Student: Which surface of the target does this binder cover? The target is the ribonuclease VapC from the Asgard group, and the design is a 74-residue minibinder.

Target: MIFLDTTLLVDILRKDRVAISWLNDLEEQALYTSEINVFELYTGLFRVSQGSTTKRKKRALELEQLLSRMEVLTFDRNAAIESAKILSLLMSRGEPIGTRDIMIAGVALSTGITQLVTRNIQEFQRIPGIRVDSY

Starting binder: QSYSREELEALSAQELVDLFREMLRRKGIDPDRFDLSPDNPEGVFEAGEYAMENAMLTGEDFALMVAMMRRFFQ

Computed backbone of the complex, before any changes:
């Protein structure tokens, strides 16, 4: 079980050869992301497709085709409880990280996923119980 | 009341915006701070990013926000 952060998915959508090769090497793995990540992907997609209905439709189709290769997890009550534990610990250490990163980690850990792939290594390395891989 | 992805996709754009306004109010966010209309995706995206940074969102809130975004890309 591997959680794919937004940074990897953006690079795949941008046709980055390293990111695509990394994903193809994982095809026998159970792949996950979250609705938090989907929201970020659509936000970015809107900004880069400004003013063109045709570009928007094409890019949205590509995004949904990518998402069909993975399970999109929700931020439920168990994820919120796990996020609160992470936040409390990091605040007690004086090591705050962004609310987004805590919520994503909460989804992964509450689901039992301990491996996460991202370019945002330093932020996620502070979260106990997560093995962070980069591509 | 929770909605499935299929139920959210069946709603009109105005119905989705109305649900989003209600969600913002429940989080203590004044929806009139944003230009929320079915044909203004920029205002909706701004409000969604604000809510994510300033409120505790649920899976139902994210499902609603994703449904709205998919609507703008259809």
């Amino acid at each position: 079980m591997i959680f794919l952060d937004t940074t990897l998915l953006v690079d795949i959508l941008r046709k980055d050869r390293v990111a695509i090769s990394w994903l193809n090497d994982l095809e026998e793995q159970a792949l996950y992301t979250s609705e938090i990540n989907v929201f970020e992907l659509y936000t970015g997609l809107f900004r880069v497709s400004q003013g063109s209905t045709t570009k928007r439709k094409k890019r949205a189709l590509e995004l949904e085709q990518l998402l069909s290769r993975m399970e999109v997890l929700t931020f439920d009550r168990n994820a919120a409880i796990e996020s609160a534990k992470i936040l409390s610990l990091l605040m007690s250490r004086g090591e705050p990280i962004g609310t987004r990163d805590i919520m994503i980690a909460g989804v992964a850990l509450s689901t039992g996923i301990t491996q996460l792939v991202t370019r945002n290594i330093q932020e996620f390395q502070r979260i106990p119980g997560i093995r962070v891989d980069s591509y | 009341q929770s909605y499935s992805r299929e139920e959210l996709e069946a709603l009109s754009a105005q119905e989705l915006v109305d649900l989003f306004r209600e969600m913002l109010r429940r989080k203590g966010i004044d929806p009139d701070r944003f230009d929320l209309s079915p044909d203004n995706p920029e205002g909706v995206f701004e409000a969604g990013e604000y809510a994510m940074e300033n409120a505790m969102l649920t899976g139902e809130d994210f499902a609603l926000m994703v449904a709205m975004m998919r609507r703008f890309f259809q």

Tutor: It covers a mostly helical face, where the target's aromatic F39, Y42 and F46 lie among charged residues such as E35, R47 and E64. The binder meets it with helices 3 and 4. All structures here are computed, as is every verdict on whether a mutation helps, harms or preserves binding. Each variant is compared with the parent sequence, the best design so far.

Student: What happens with E42→Q, G48→M, E49→F and F62→L together in the binder?

Tutor: The variant is a poorer predicted binder. In the parent, E49 forms a salt bridge with the target's R47, and F62 rests against its E35, I36 and M103. The variant cannot be placed reliably, so no single mutation can be blamed.

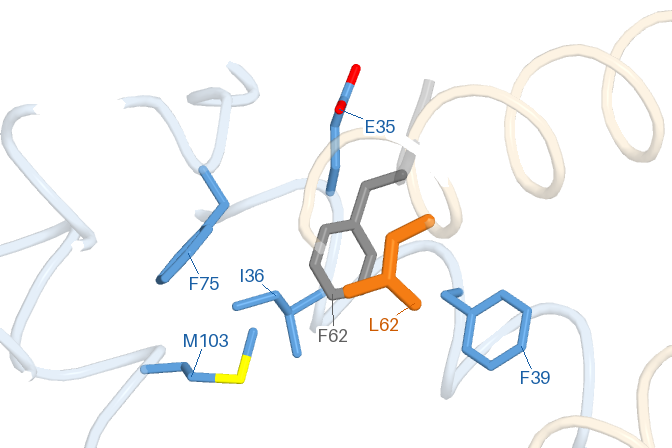
F62→L near the target's E35, I36, F39 and M103, with the old side chain gray, the new one orange and target residues blue. These views use one predicted model apiece and draw its polar contacts as dashes; the text counts only contacts that most of the models share.

Student: And R70→M, in helix 4?

Tutor: It is predicted to diminish binding. R70 lies against the target's Y42 and pairs with its E64. Methionine keeps a long chain but has no charge, which may be why the binder's position becomes uncertain.

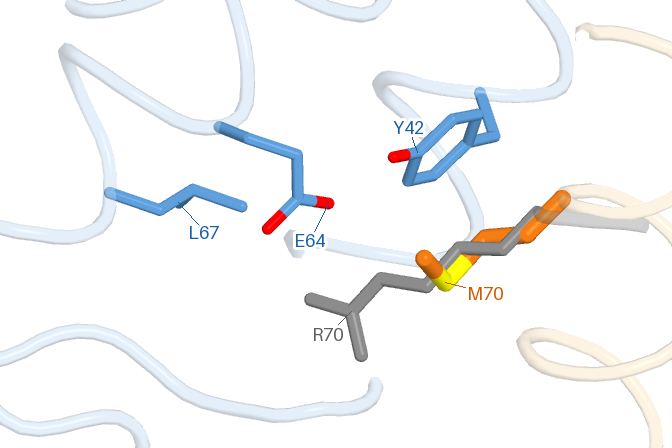
R70→M beside the target's Y42, E64 and L67.

Student: What about R70→E?

Tutor: The modelled interaction gets weaker, again without a dependable placement. Glutamate would face the like charge of the target's E64. Both replacements remove the positive charge, suggesting that the salt bridge matters.

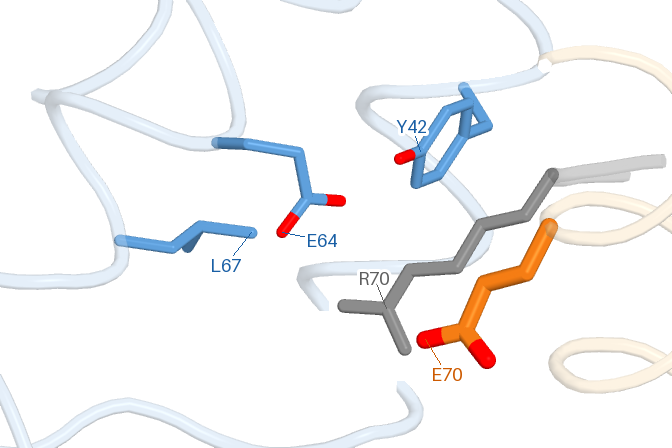
R70→E with the target's Y42, E64 and L67.

Student: How does F45→W do, in helix 3?

Tutor: It is about level by the score, so the parent stays. F45 only grazes the target's F46. Tryptophan reaches the target's T43 and R47, but binder E49 loses its bridge to R47, and the effects may cancel.

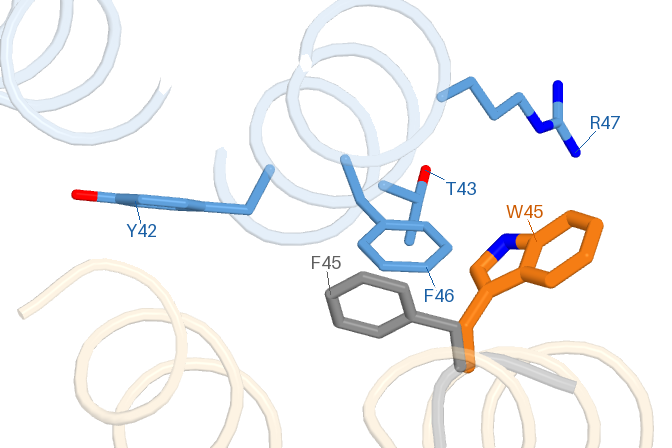
F45→W among the target's Y42, T43, F46 and R47.

Student: And E42→R?

Tutor: Predicted binding is essentially unchanged, and the mutation is not kept. Either side chain leans on the target's F46, so charge seems to matter little here.

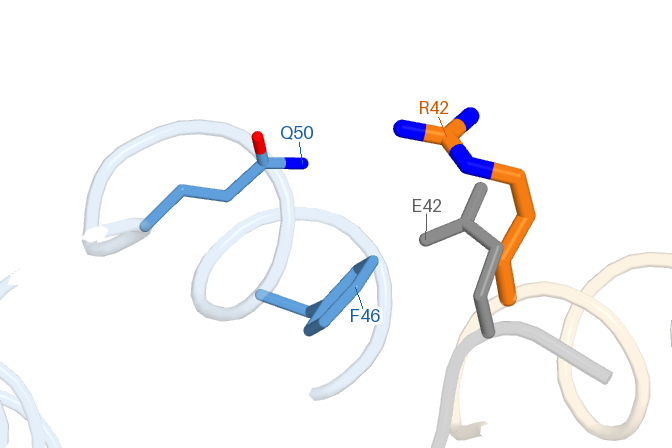
E42→R near the target's F46 and Q50.

Student: What does A63→L do?

Tutor: It is predicted to boost binding and enters the parent sequence. Alanine makes a backbone hydrogen bond to the target's E35. Leucine instead lies against that residue, and R5 in binder helix 1 gains a salt bridge to it. Fuller coverage of E35 plausibly explains the gain.

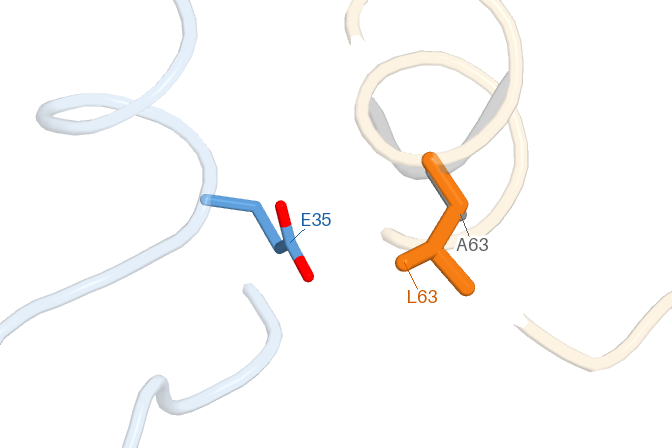
A63→L beside the target's E35.

Student: How about E42→L, F45→D, M52→I and M65→F?

Tutor: That variant is far less likely to bind, by the model. In the parent, F45 touches the target's T43, F46 and R47, while M52 and M65 both cover its F39. A charge and altered shapes could disrupt this packing, but no trustworthy complex emerges to show how.

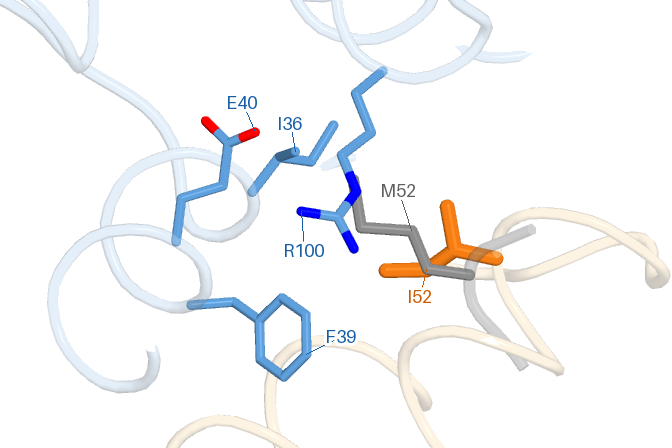
M52→I near the target's I36, F39, E40 and R100.

Student: And L63→R with R70→Y?

Tutor: The pair is far inferior by the score. It replaces the leucine against the target's E35 and the arginine bridging to its E64. The binder's placement is unresolved, and the two effects cannot be separated.

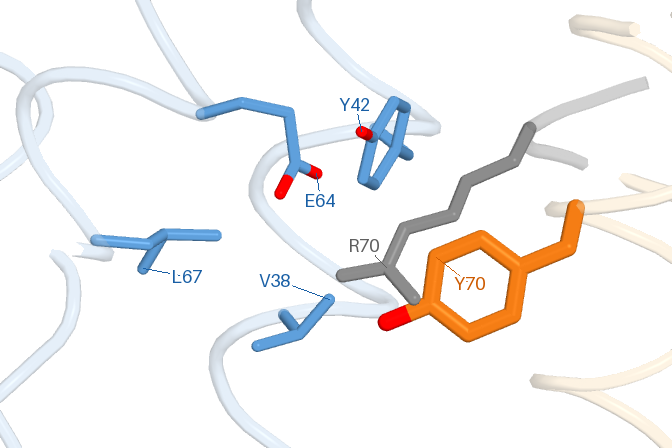
R70→Y with the target's V38, Y42, E64 and L67.

Student: What comes of M69→A?

Tutor: The modelled interaction gets much stronger, making this the new parent. Methionine touches the target's F39, Y42 and T43, and alanine still touches F39 and Y42. Binder F45 leaves the target's R47 and gains F39 and Y42, while binder E49 reaches T43. The smaller side chain apparently makes room for a neighboring ring to settle among the target's aromatics.

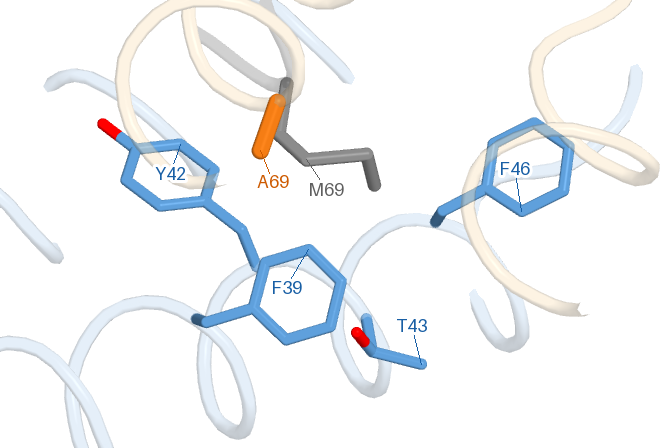
M69→A facing the target's F39, Y42, T43 and F46.

Student: What about G48→Y with V66→N?

Tutor: Together they give a much poorer predicted binder. Tyrosine lies on the target's F39, which glycine only brushes. Asparagine keeps valine's contact with the target's V38 and F39 and adds hydrogen bonds to E35 and the F39 backbone. Yet binder F45 loses the target's Y42, and binder A69 loses F39. Either crowding or burying a polar group could outweigh the new bonds.

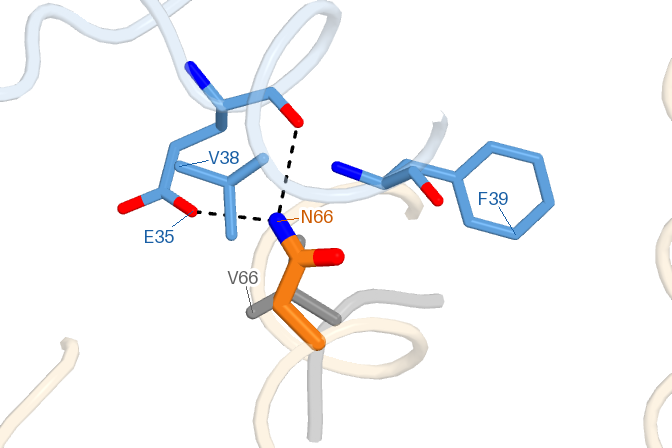
V66→N against the target's E35, V38 and F39.

Student: And Q74→E, at the binder's tip?

Tutor: It makes little difference to the score, and the parent stands. Both versions of this loop residue scarcely reach the target's K57, so the added charge finds no close partner.

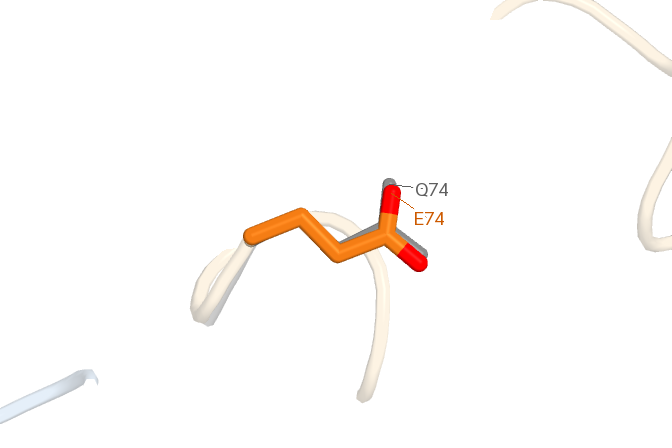
Q74→E, with no target residue close enough to be drawn.

Student: How do E53→D and F73→M fare?

Tutor: The variant is superior by the score, and both are carried forward. E53 hardly meets the target's T99, whereas D53 forms a salt bridge with its R100. Binder E49 also pairs with R100, and binder E42 with the target's R47. Methionine keeps phenylalanine's contacts with the target's Y42, L45, F46, R56 and A60. The charge pairs may explain the gain, but neither mutation is tested alone.

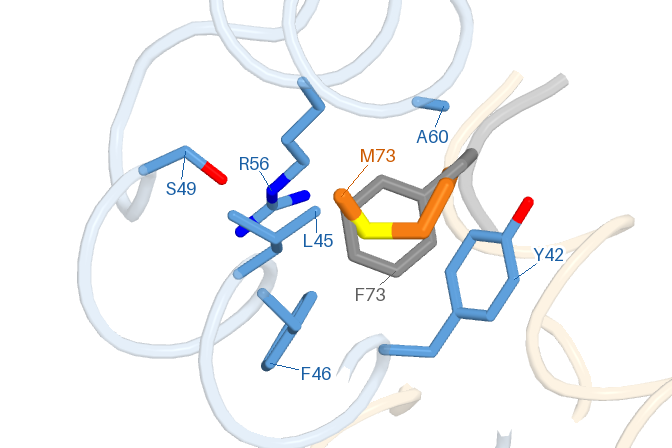
F73→M among the target's Y42, L45, F46, R56 and A60.

Student: Then what about M73→A?

Tutor: Predicted binding holds about steady, so methionine stays. Alanine retains only the target's Y42 and F46, while binder F72 moves onto F46, perhaps compensating. A long side chain seems dispensable here.

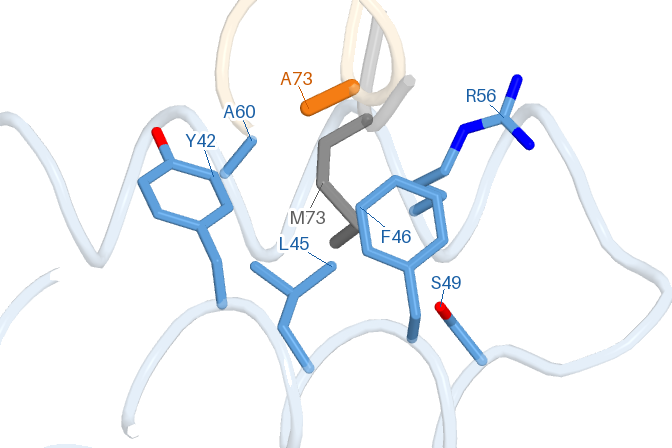
M73→A near the target's Y42, L45, F46, R56 and A60.

Student: And A69→I?

Tutor: It is predicted to diminish binding sharply. Isoleucine touches the target's F39 and Y42, as alanine does, but binder F45 loses both. As with methionine, bulk at this position appears to keep that ring out.

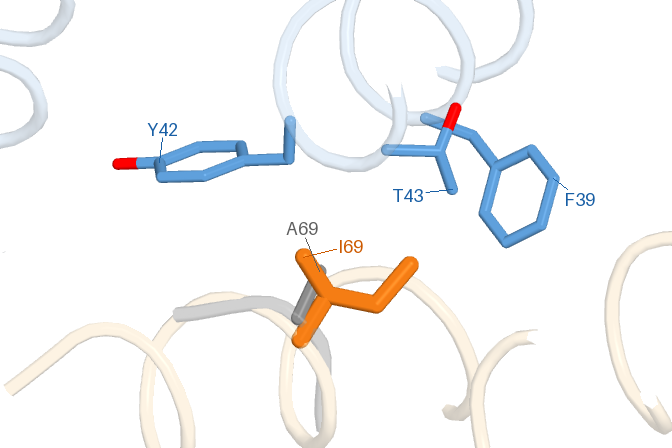
A69→I facing the target's F39, Y42 and T43.

Student: What happens with P41→F and F45→H?

Tutor: The modelled interaction becomes much weaker. The new F41 adds the target's T43 to proline's contact with F46. H45 hydrogen-bonds to the target's R47 but gives up F39, Y42 and F46, and binder E49 loses its bridge to R47. Lost aromatic packing is a likely cause, though replacing proline may contribute.

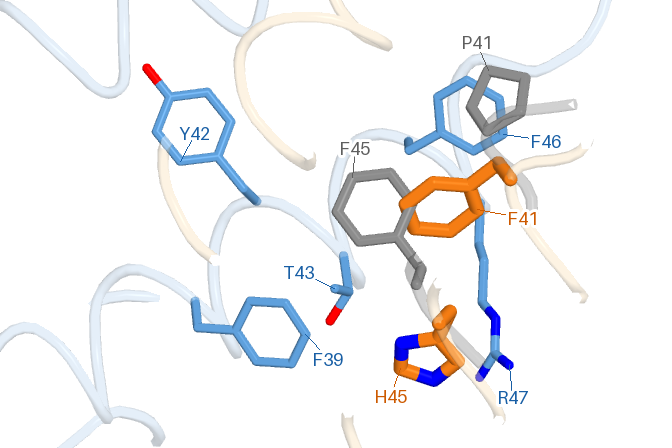
P41→F and F45→H with the target's F39, Y42, T43, F46 and R47.

Student: How about F62→L with M73→A?

Tutor: The variant is about as likely to bind, by the model, and is not adopted. L62 keeps the target's I36 and F75 but loses E35 and M103. A73 again holds only the target's Y42 and F46, with binder F72 joining on F46. Both sites seem to tolerate trimming.

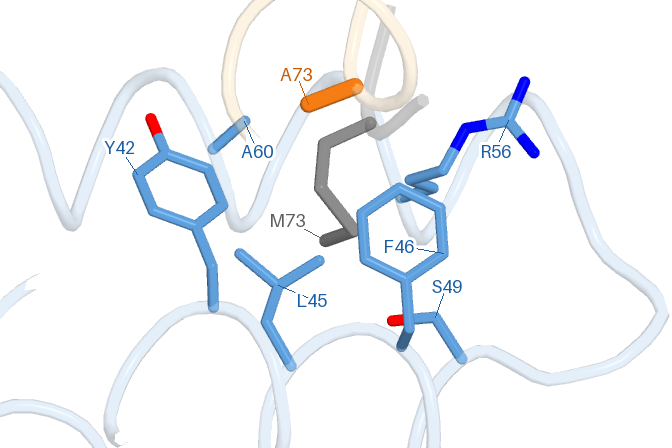
M73→A beside the target's Y42, L45, F46, R56 and A60.

Student: And F62→I alone?

Tutor: The score hardly moves, leaving the parent unchanged. Isoleucine keeps the target's E35, I36 and F75 and loses M103. An aliphatic side chain apparently serves as well as the ring.

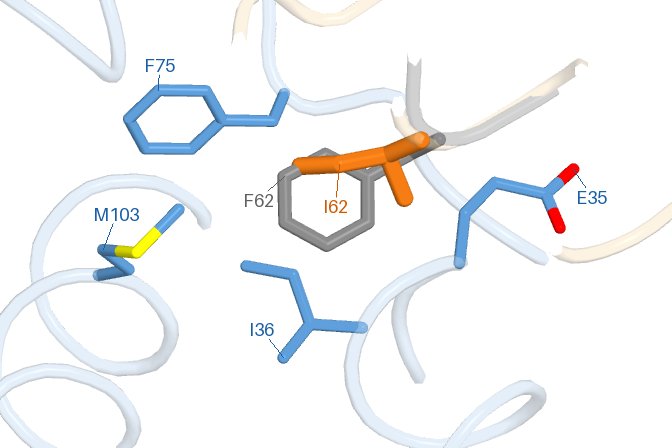
F62→I among the target's E35, I36, F75 and M103.

Student: What does F45→Y do?

Tutor: It yields a poorer predicted binder. Tyrosine meets the same target residues, F39, Y42, T43 and F46, although binder E49 loses T43. The contacts explain little; perhaps the hydroxyl fits badly in this largely nonpolar site.

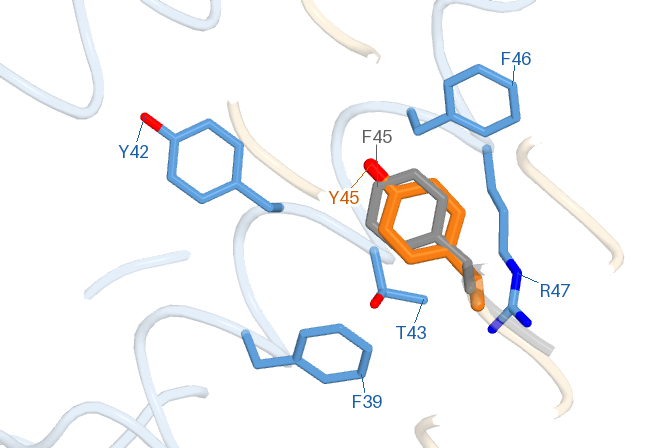
F45→Y among the target's F39, Y42, T43, F46 and R47.

Student: And E49→L, F62→I, F72→L and M73→A together?

Tutor: This is a better predicted binder and becomes the parent. L49 gives up salt bridges with the target's R47 and R100, lying instead against F39 and R100. L72 rests on the target's F46, where F72 only skims R56. I62 holds the target's E35, I36 and F75, and A73 its Y42, F46 and R56. Those two mutations are each neutral alone, which points toward the leucines, but the credit cannot be assigned.

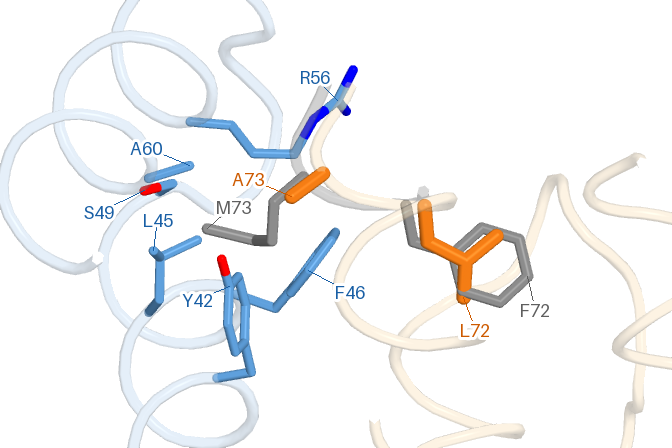
F72→L and M73→A near the target's Y42, L45, F46, R56 and A60.

Student: Which design is best overall?

Tutor: That last variant, which is far superior to the start by the score and has a confidently predicted interface. It carries E49→L, E53→D, F62→I, A63→L, M69→A, F72→L and F73→A.

Final binder: QSYSREELEALSAQELVDLFREMLRRKGIDPDRFDLSPDNPEGVFEAGLYAMDNAMLTGEDILLMVAMARRLAQ

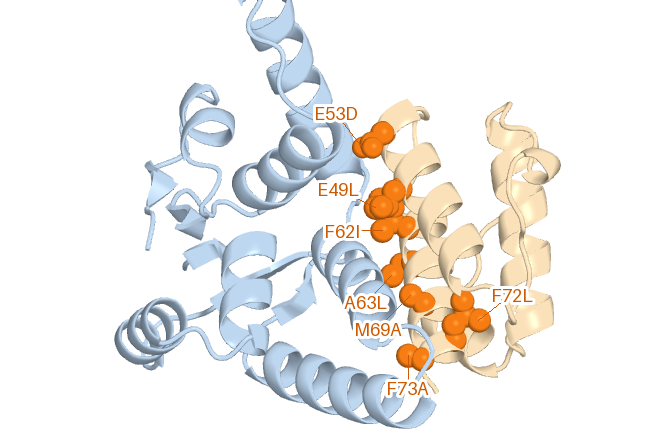
The whole final complex, with the target pale blue, the binder pale orange and side chains that differ from the start as orange spheres.

Student: So what does this target want from a binder?

Tutor: The predictions favor close nonpolar packing over the target's F39, Y42 and F46. On the binder, that means phenylalanine at 45 with a small alanine at 69 to leave it room, surrounded by L49, M52, M65, V66 and L72. Position 62 accepts phenylalanine, leucine or isoleucine, position 73 can be small, and leucine is preferred to alanine at 63.

Around that core, the best design pairs binder R70 with the target's E64, binder D53 with R100 and binder R5 with E35, while the backbone of binder G59 hydrogen-bonds to the target's F75. Of the salt bridges, R70's has the clearest support. The predictions argue against removing that arginine, enlarging residue 69 or putting tyrosine at 45. More tentatively, since they appear only in combinations, they also disfavor histidine or aspartate at 45 and asparagine at 66.